# Shaping a nanobody to a carrier domain

A serine at the start of a helix is the landmark of this site, and in carrier domains such a serine typically holds the phosphopantetheine arm. The target here is a carrier domain-containing protein from Dactylosporangium, and the binder is a 117-residue nanobody. Every structure and outcome below is computed, and none is measured.

Target sequence: MSNTSVAATVDERMSRIRQIVVDELELDLAPEELDGQASFVDEYEADSLALIQIVSRMDRELGVKLAPAEIERLVNLEAIRAAVEAQG

Starting binder: QVQLAESGGGLVQPGGSLRLSCSASGGFGDFHIVGWYRQAPGKQRELVASIIDFLVTTTNYADSVKGRFTISRDNVEKRVYLEMNNLKPEDTAVYYCNAGYVNDGYWGQGTQVTVSS

Here is the predicted structure of the unmutated complex.
Amino acid sequence: MSNTSVAATVDERMSRIRQIVVDELELDLAPEELDGQASFVDEYEADSLALIQIVSRMDRELGVKLAPAEIERLVNLEAIRAAVEAQG
Amino acid sequence: QVQLAESGGGLVQPGGSLRLSCSASGGFGDFHIVGWYRQAPGKQRELVASIIDFLVTTTNYADSVKGRFTISRDNVEKRVYLEMNNLKPEDTAVYYCNAGYVNDGYWGQGTQVTVSS
Repeated sequence: MSNTSVAATVDERMSRIRQIVVDELELDLAPEELDGQASFVDEYEADSLALIQIVSRMDRELGVKLAPAEIERLVNLEAIRAAVEAQG
Repeated sequence: QVQLAESGGGLVQPGGSLRLSCSASGGFGDFHIVGWYRQAPGKQRELVASIIDFLVTTTNYADSVKGRFTISRDNVEKRVYLEMNNLKPEDTAVYYCNAGYVNDGYWGQGTQVTVSS
């Protein structure tokens, strides 16, 4: 069985990532209501475990693998979108 | 190549204490996750304690060891410690040091801890 994904658009992947963020941060928000500029730590009170789970699910569910340097910069959804765009 | 080495294991009576130590070639400064796992015969390896350090620092413990075990990290001495107090027979296992990143990691060879009356 081929596991080669047809490239989902950045928008499609970001829609899924927003849902992952809402789930792991246990937010009472719709995914589209997330502020892309808001800090996960400062605005949404993320702890390191939730952030690890978000990164893990991005890999497992979407095939989005981030390098350690990219992980260090994952302060908000805009940073995630930039990392996803860089993968093409 | 990062090499992790554990020490401090041994045989101890119930209620006793041990302090495990882990060293890493080149230190622990760049790792997001450092911690201790254990594996008893016939069981899956399980998390004991971890320090997760990116964006914000979080320390985690398995419920079974809370209040008895303390993980700590010394960046000057380049070591990670597990201080184990009030040991119980169910703590008997091989203890592994682990360090790495979200999707990657390095493991030590393990140190045996046996708690037996």

Residues are numbered sequentially along each chain, without an antibody numbering scheme. The serine is target S48, and both chains happen to have an I52. Each step makes one swap in the reference, meaning the best design so far. The first reference is the starting binder, which the model cannot place reliably on the target.

## Around the three CDR loops

Q: Step 1 swaps H to F at position 32 in CDR1, where the histidine has no dependable contacts. Is the variant predicted to be at least as good as the reference?

A: Yes, it roughly matches it. Its placement is just as uncertain, and the swap is not kept.

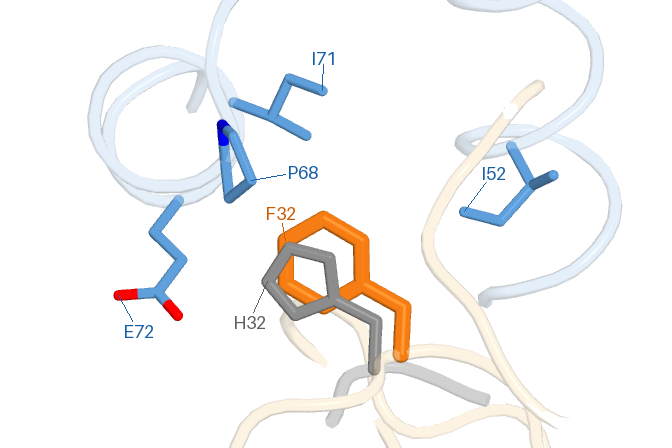
H to F at position 32 near target I52, P68, I71 and E72, with the old side chain gray, the new one orange and target residues blue. The close-ups each come from a single predicted structure, whose polar contacts are dashed; the discussion ignores those that don't recur across predictions.

Q: Step 2 swaps T to I at position 58 in CDR2, where the threonine has no known partner. Is predicted binding impaired?

A: Yes, it is impaired. A hydroxyl is gone, but with neither design firmly placed, the loss cannot be traced to a contact.

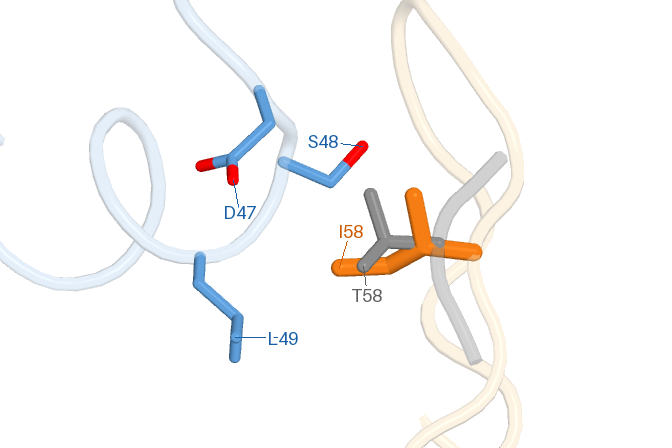
T to I at position 58, with target D47, S48 and L49.

Q: Step 3 swaps T to L at position 57, another CDR2 threonine without established contacts. What happens to predicted affinity?

A: There is no discernible effect. The greasier side chain brings no settled pose, and the reference stands.

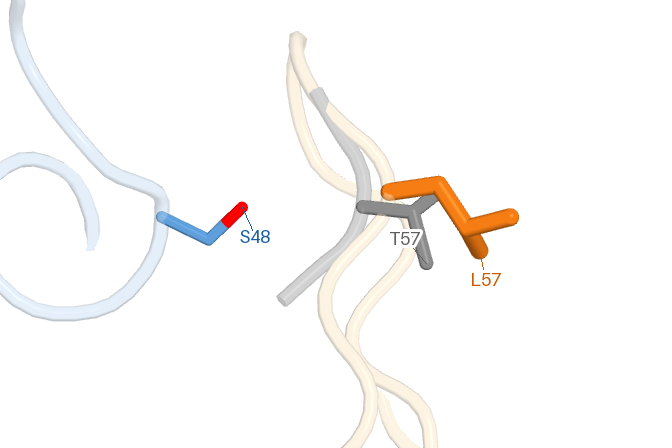
T to L at position 57, with target S48.

Q: Step 4 swaps V to W at position 102 in CDR3, where the valine's partners are uncertain. Does the modelled variant hold its own against the reference?

A: No, it falls short. Tryptophan is much bulkier, though there is no trustworthy pose to show whether crowding is the cause.

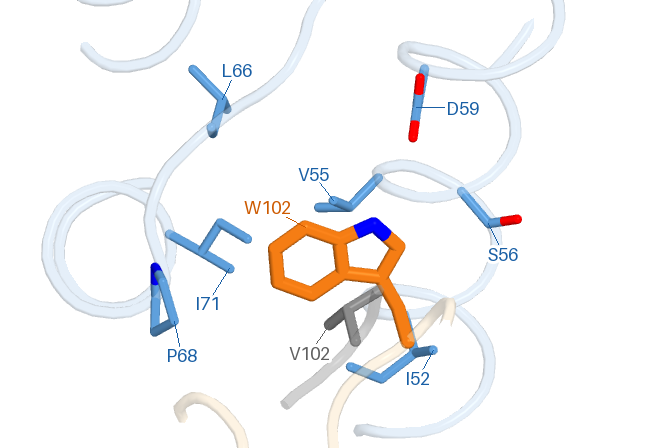
V to W at position 102, with target residues including I52, V55, S56 and D59.

Q: Step 5 swaps I to W at binder position 52 in CDR2, which has no reliable contacts. Does computed binding suffer?

A: Yes, it weakens. The binder remains unplaced, so the structure offers no explanation.

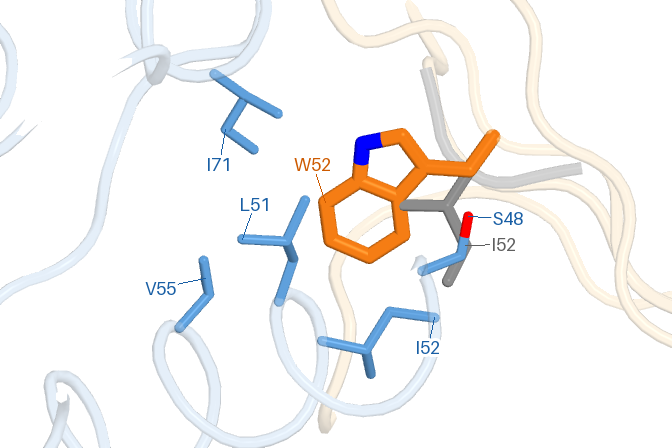
I to W at binder position 52, with the old binder laid onto the new pose beside target S48, L51, I52, V55 and I71.

Q: Step 6 swaps I to Y at position 33 in CDR1, where the isoleucine's contacts are also unresolved. How does predicted affinity respond?

A: It decreases. A large ring may fit less well than a compact branched chain, but no credible pose confirms this.

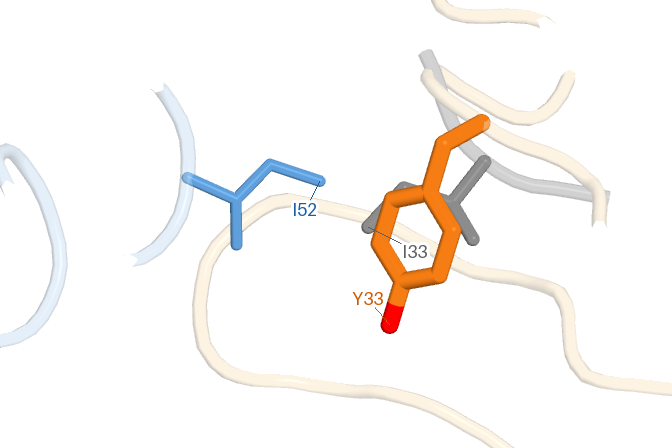
I to Y at position 33, with target I52.

Q: Step 7 swaps V to L at position 102, the CDR3 valine with uncertain partners. Is this variant expected to equal or beat the reference?

A: No, it falls below it, again without a settled pose. Both larger replacements fare worse, which suggests that valine's small size suits this position.

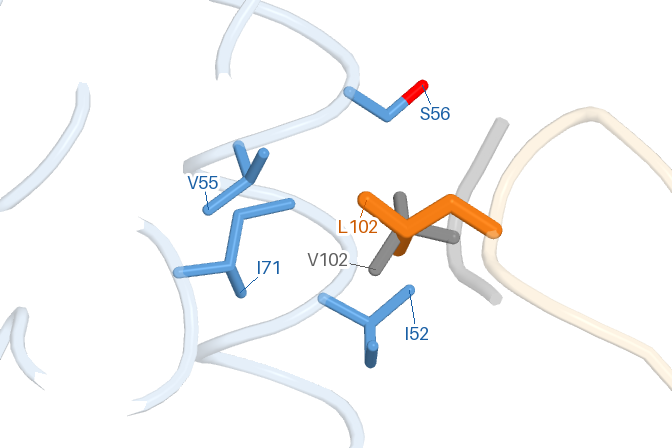
V to L at position 102, with target I52, V55, S56 and I71.

## The CDR2 loop

Q: Step 8 swaps L to I at position 55, where the leucine has no assured contacts. Does this harm predicted binding?

A: Yes, it does. The two residues differ only in branching, so shape may matter, but the placement is too doubtful to say how. The starting binder remains the reference.

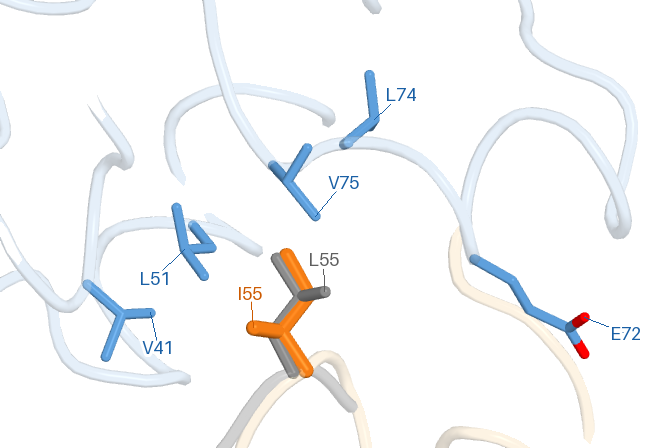
L to I at position 55, with target V41, L51, E72, L74 and V75.

Q: Step 9 swaps F to L at position 54, where the phenylalanine has no assured contacts either. What is the effect on computed affinity?

A: Affinity increases, and the binder now takes a credible pose. L54 rests against target L51, I52, I71 and E72, and forms a backbone hydrogen bond to S48. Leucine probably fits this mostly nonpolar patch better than a broad, rigid ring does. This variant becomes the reference.

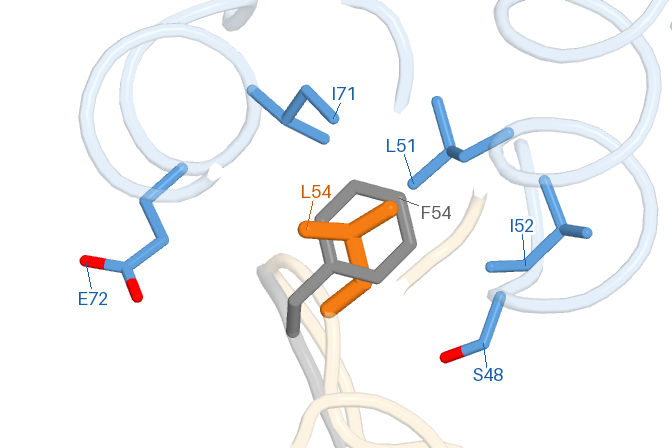
F to L at position 54, with target S48, L51, I52, I71 and E72.

Q: Step 10 repeats T to I at position 58, now with L54 present. The threonine hydrogen-bonds to the backbone of target S48. Does the variant meet the reference's predicted standard?

A: No, it falls short, and the pose becomes unreliable. Isoleucine is branched like threonine but has no hydroxyl, so the missing hydrogen bond is a likely cause.

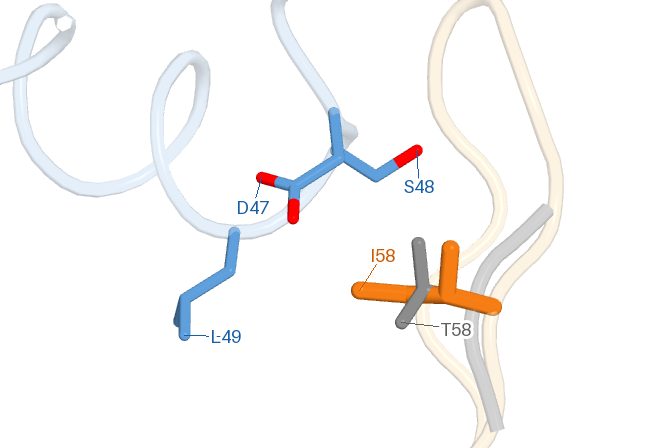
T to I at position 58 in the L54 design, with target D47, S48 and L49.

## The surface around target I52

Q: Step 11 swaps I to T at position 33, where the CDR1 isoleucine leans on target I52. Is modelled binding impaired?

A: No, it is about preserved. Threonine only grazes target I52, so this contact seems to contribute little. With no clear gain, I33 stays.

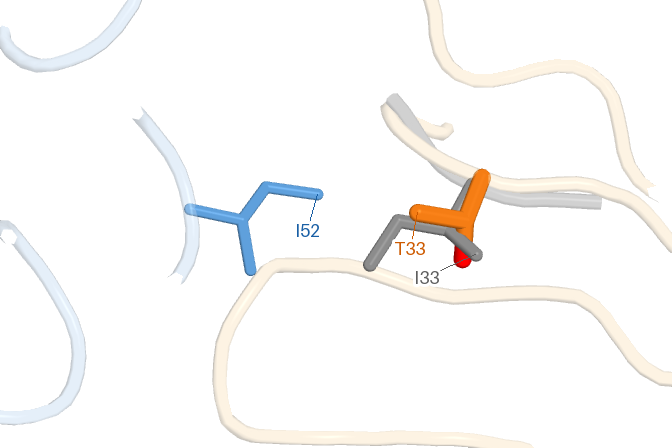
I to T at position 33, with target I52.

Q: Step 12 swaps L to E at position 54. The leucine touches target L51, I52, I71 and E72, and its backbone bonds to S48. What does this do to predicted affinity?

A: Affinity drops sharply, and the model can no longer place the binder. A carboxylate here would probably have to shed water among nonpolar side chains while sitting near the like charge of target E72.

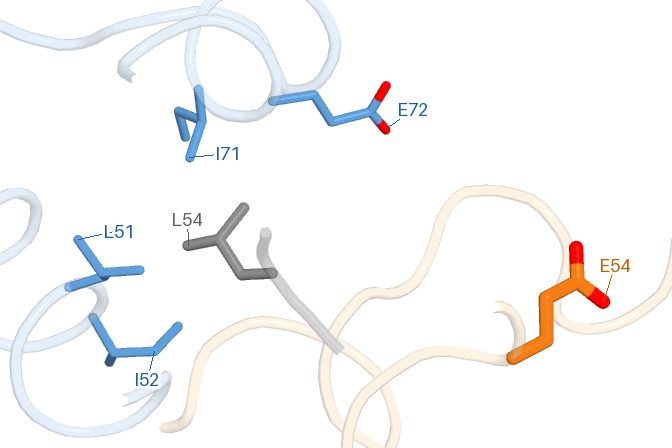
L to E at position 54, with the variant laid onto the earlier design's pose beside target L51, I52, I71 and E72.

## CDR2 beside target S48

Q: Step 13 swaps V to K at position 56. The valine sits against target V41, D47 and S48, with a backbone hydrogen bond to S48. Is the variant predicted to do at least as well as the reference?

A: No, it does worse. Lysine touches only V41 and forms no salt bridge with D47. Its backbone bond to S48 is gone, as are those from binder I52 and L54. The long, charged chain seems to unseat the loop where a compact nonpolar one fits.

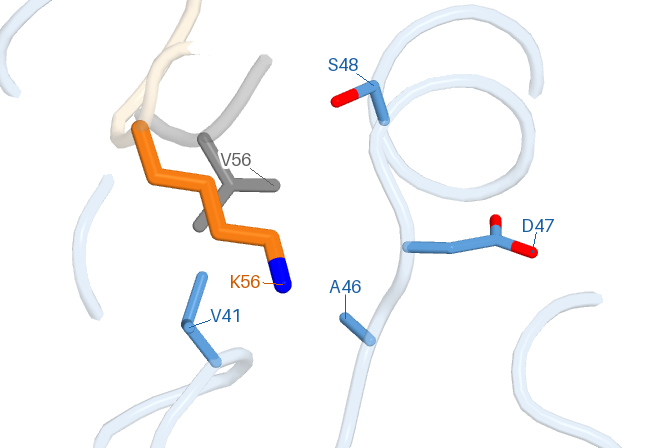
V to K at position 56, with target V41, A46, D47 and S48.

Q: Step 14 swaps T to W at position 58, replacing the threonine that bonds to the target S48 backbone. Is binding expected to weaken?

A: Yes, severely, and no dependable pose remains. Like isoleucine, tryptophan lacks the hydroxyl, and its bulk may explain the greater loss.

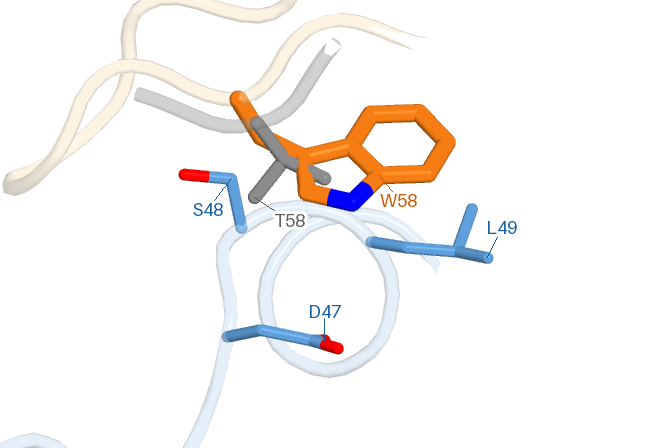
T to W at position 58, with target D47, S48 and L49.

Q: Step 15 swaps L to N at position 54, the leucine lying against target L51, I52, I71 and E72 with a backbone bond to S48. How does computed affinity change?

A: It falls steeply, and the placement becomes uncertain. Asparagine is neutral and close to leucine in size, so charge alone cannot explain the losses here. Taken with the glutamate and phenylalanine results, this points to a need for a medium-sized nonpolar side chain.

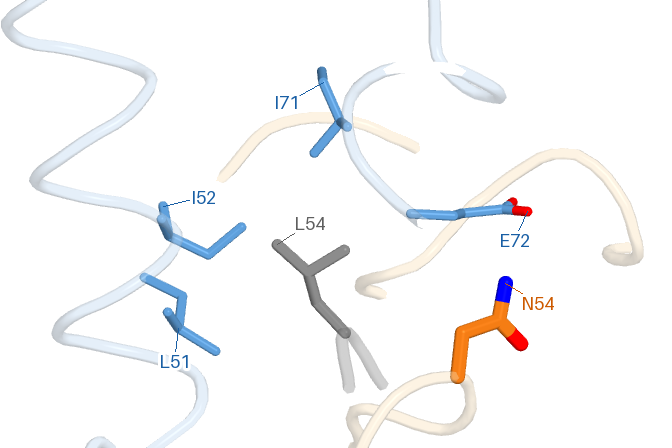
L to N at position 54, with the variant laid onto the earlier design's pose beside target L51, I52, I71 and E72.

Q: Step 16 swaps V to I at position 56, where the valine meets target V41, D47 and S48 and makes a backbone bond to S48. Does the modelled variant keep up with the reference?

A: Yes, it comes out about level. Isoleucine keeps the V41 and D47 contacts and the backbone bond, though it no longer presses against S48. A slightly larger branched, nonpolar chain appears to be tolerated. The reference keeps V56.

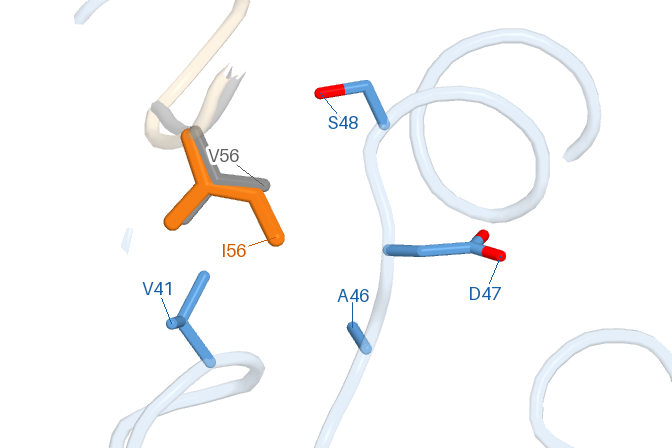
V to I at position 56, with target V41, A46, D47 and S48.

## CDR1 and the helix bearing target E72

Q: Step 17 repeats H to F at position 32, now with L54 present. The histidine touches target P68, I71 and E72 and hydrogen-bonds to E72. Is predicted binding impaired?

A: Not at all; it is greatly enhanced, and the swap is kept. F32 gives up the hydrogen bond but retains all three neighbours and adds target I52. Elsewhere, binder N103 gains a hydrogen bond to target S56, while binder L54 and V56 lose their backbone bonds to S48.

The nonpolar ring probably covers this patch well enough to outweigh those losses. The same swap makes no clear difference in step 1, so its benefit appears to depend on having leucine at position 54.

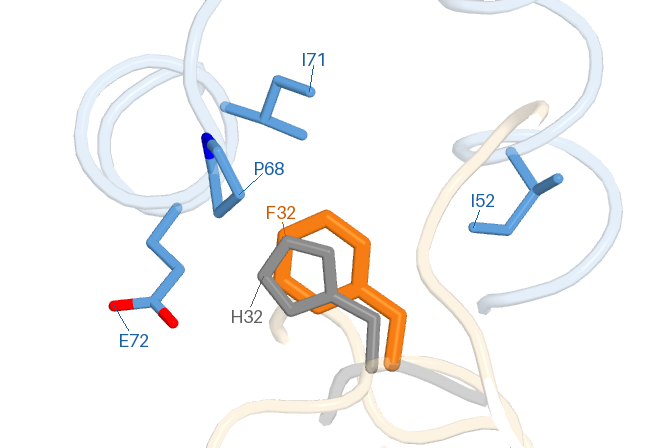
H to F at position 32 in the L54 design, with target I52, P68, I71 and E72.

## The whole interface

The best design carries two swaps, F to L at position 54 and H to F at position 32. It is predicted to bind far better than the starting binder, although confidence in its modelled interface is only moderate.

Final binder: QVQLAESGGGLVQPGGSLRLSCSASGGFGDFFIVGWYRQAPGKQRELVASIIDLLVTTTNYADSVKGRFTISRDNVEKRVYLEMNNLKPEDTAVYYCNAGYVNDGYWGQGTQVTVSS

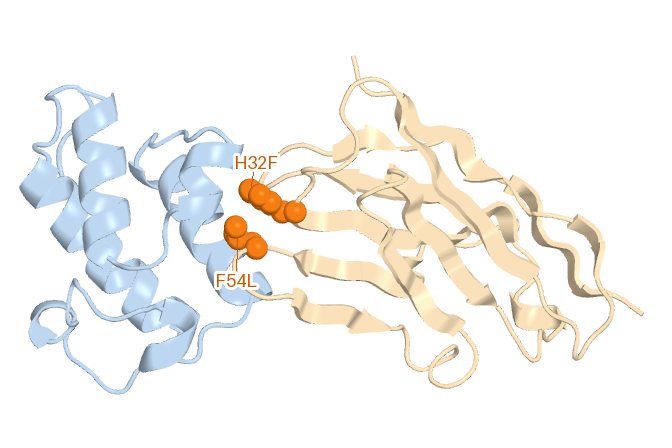
The final complex, with the target pale blue, the binder pale orange and the side chains that differ from the start as orange spheres.

## What this target wants

The predictions favor nonpolar cover over target L51, I52, P68 and I71. Leucine at binder position 54 and phenylalanine at 32 supply it together, sharing target I52, I71 and E72. Binder L55 extends the cover to target V41, L51 and V75, while V102 meets target I52, V55 and S56. Binder I33 also touches target I52, but threonine serves about as well there.

Around target S48, the predictions favor a small hydrogen-bonding side chain, threonine, at position 58 and a branched nonpolar one, valine or isoleucine, at 56. Binder I52 adds a backbone bond to S48 and lies against target L49 and I52. In CDR3, Y101 rests on target P68 and N103 hydrogen-bonds to target S56 and D59, though no swap tests either residue.

The predictions argue most strongly against polar or acidic side chains at 54 and a bulky ring at 58. They also disfavor phenylalanine at 54, isoleucine at 58 and lysine at 56. Larger residues at 33, 52 and 102, and isoleucine at 55, are best avoided too, but these are weaker warnings because they come from designs without a reliable pose.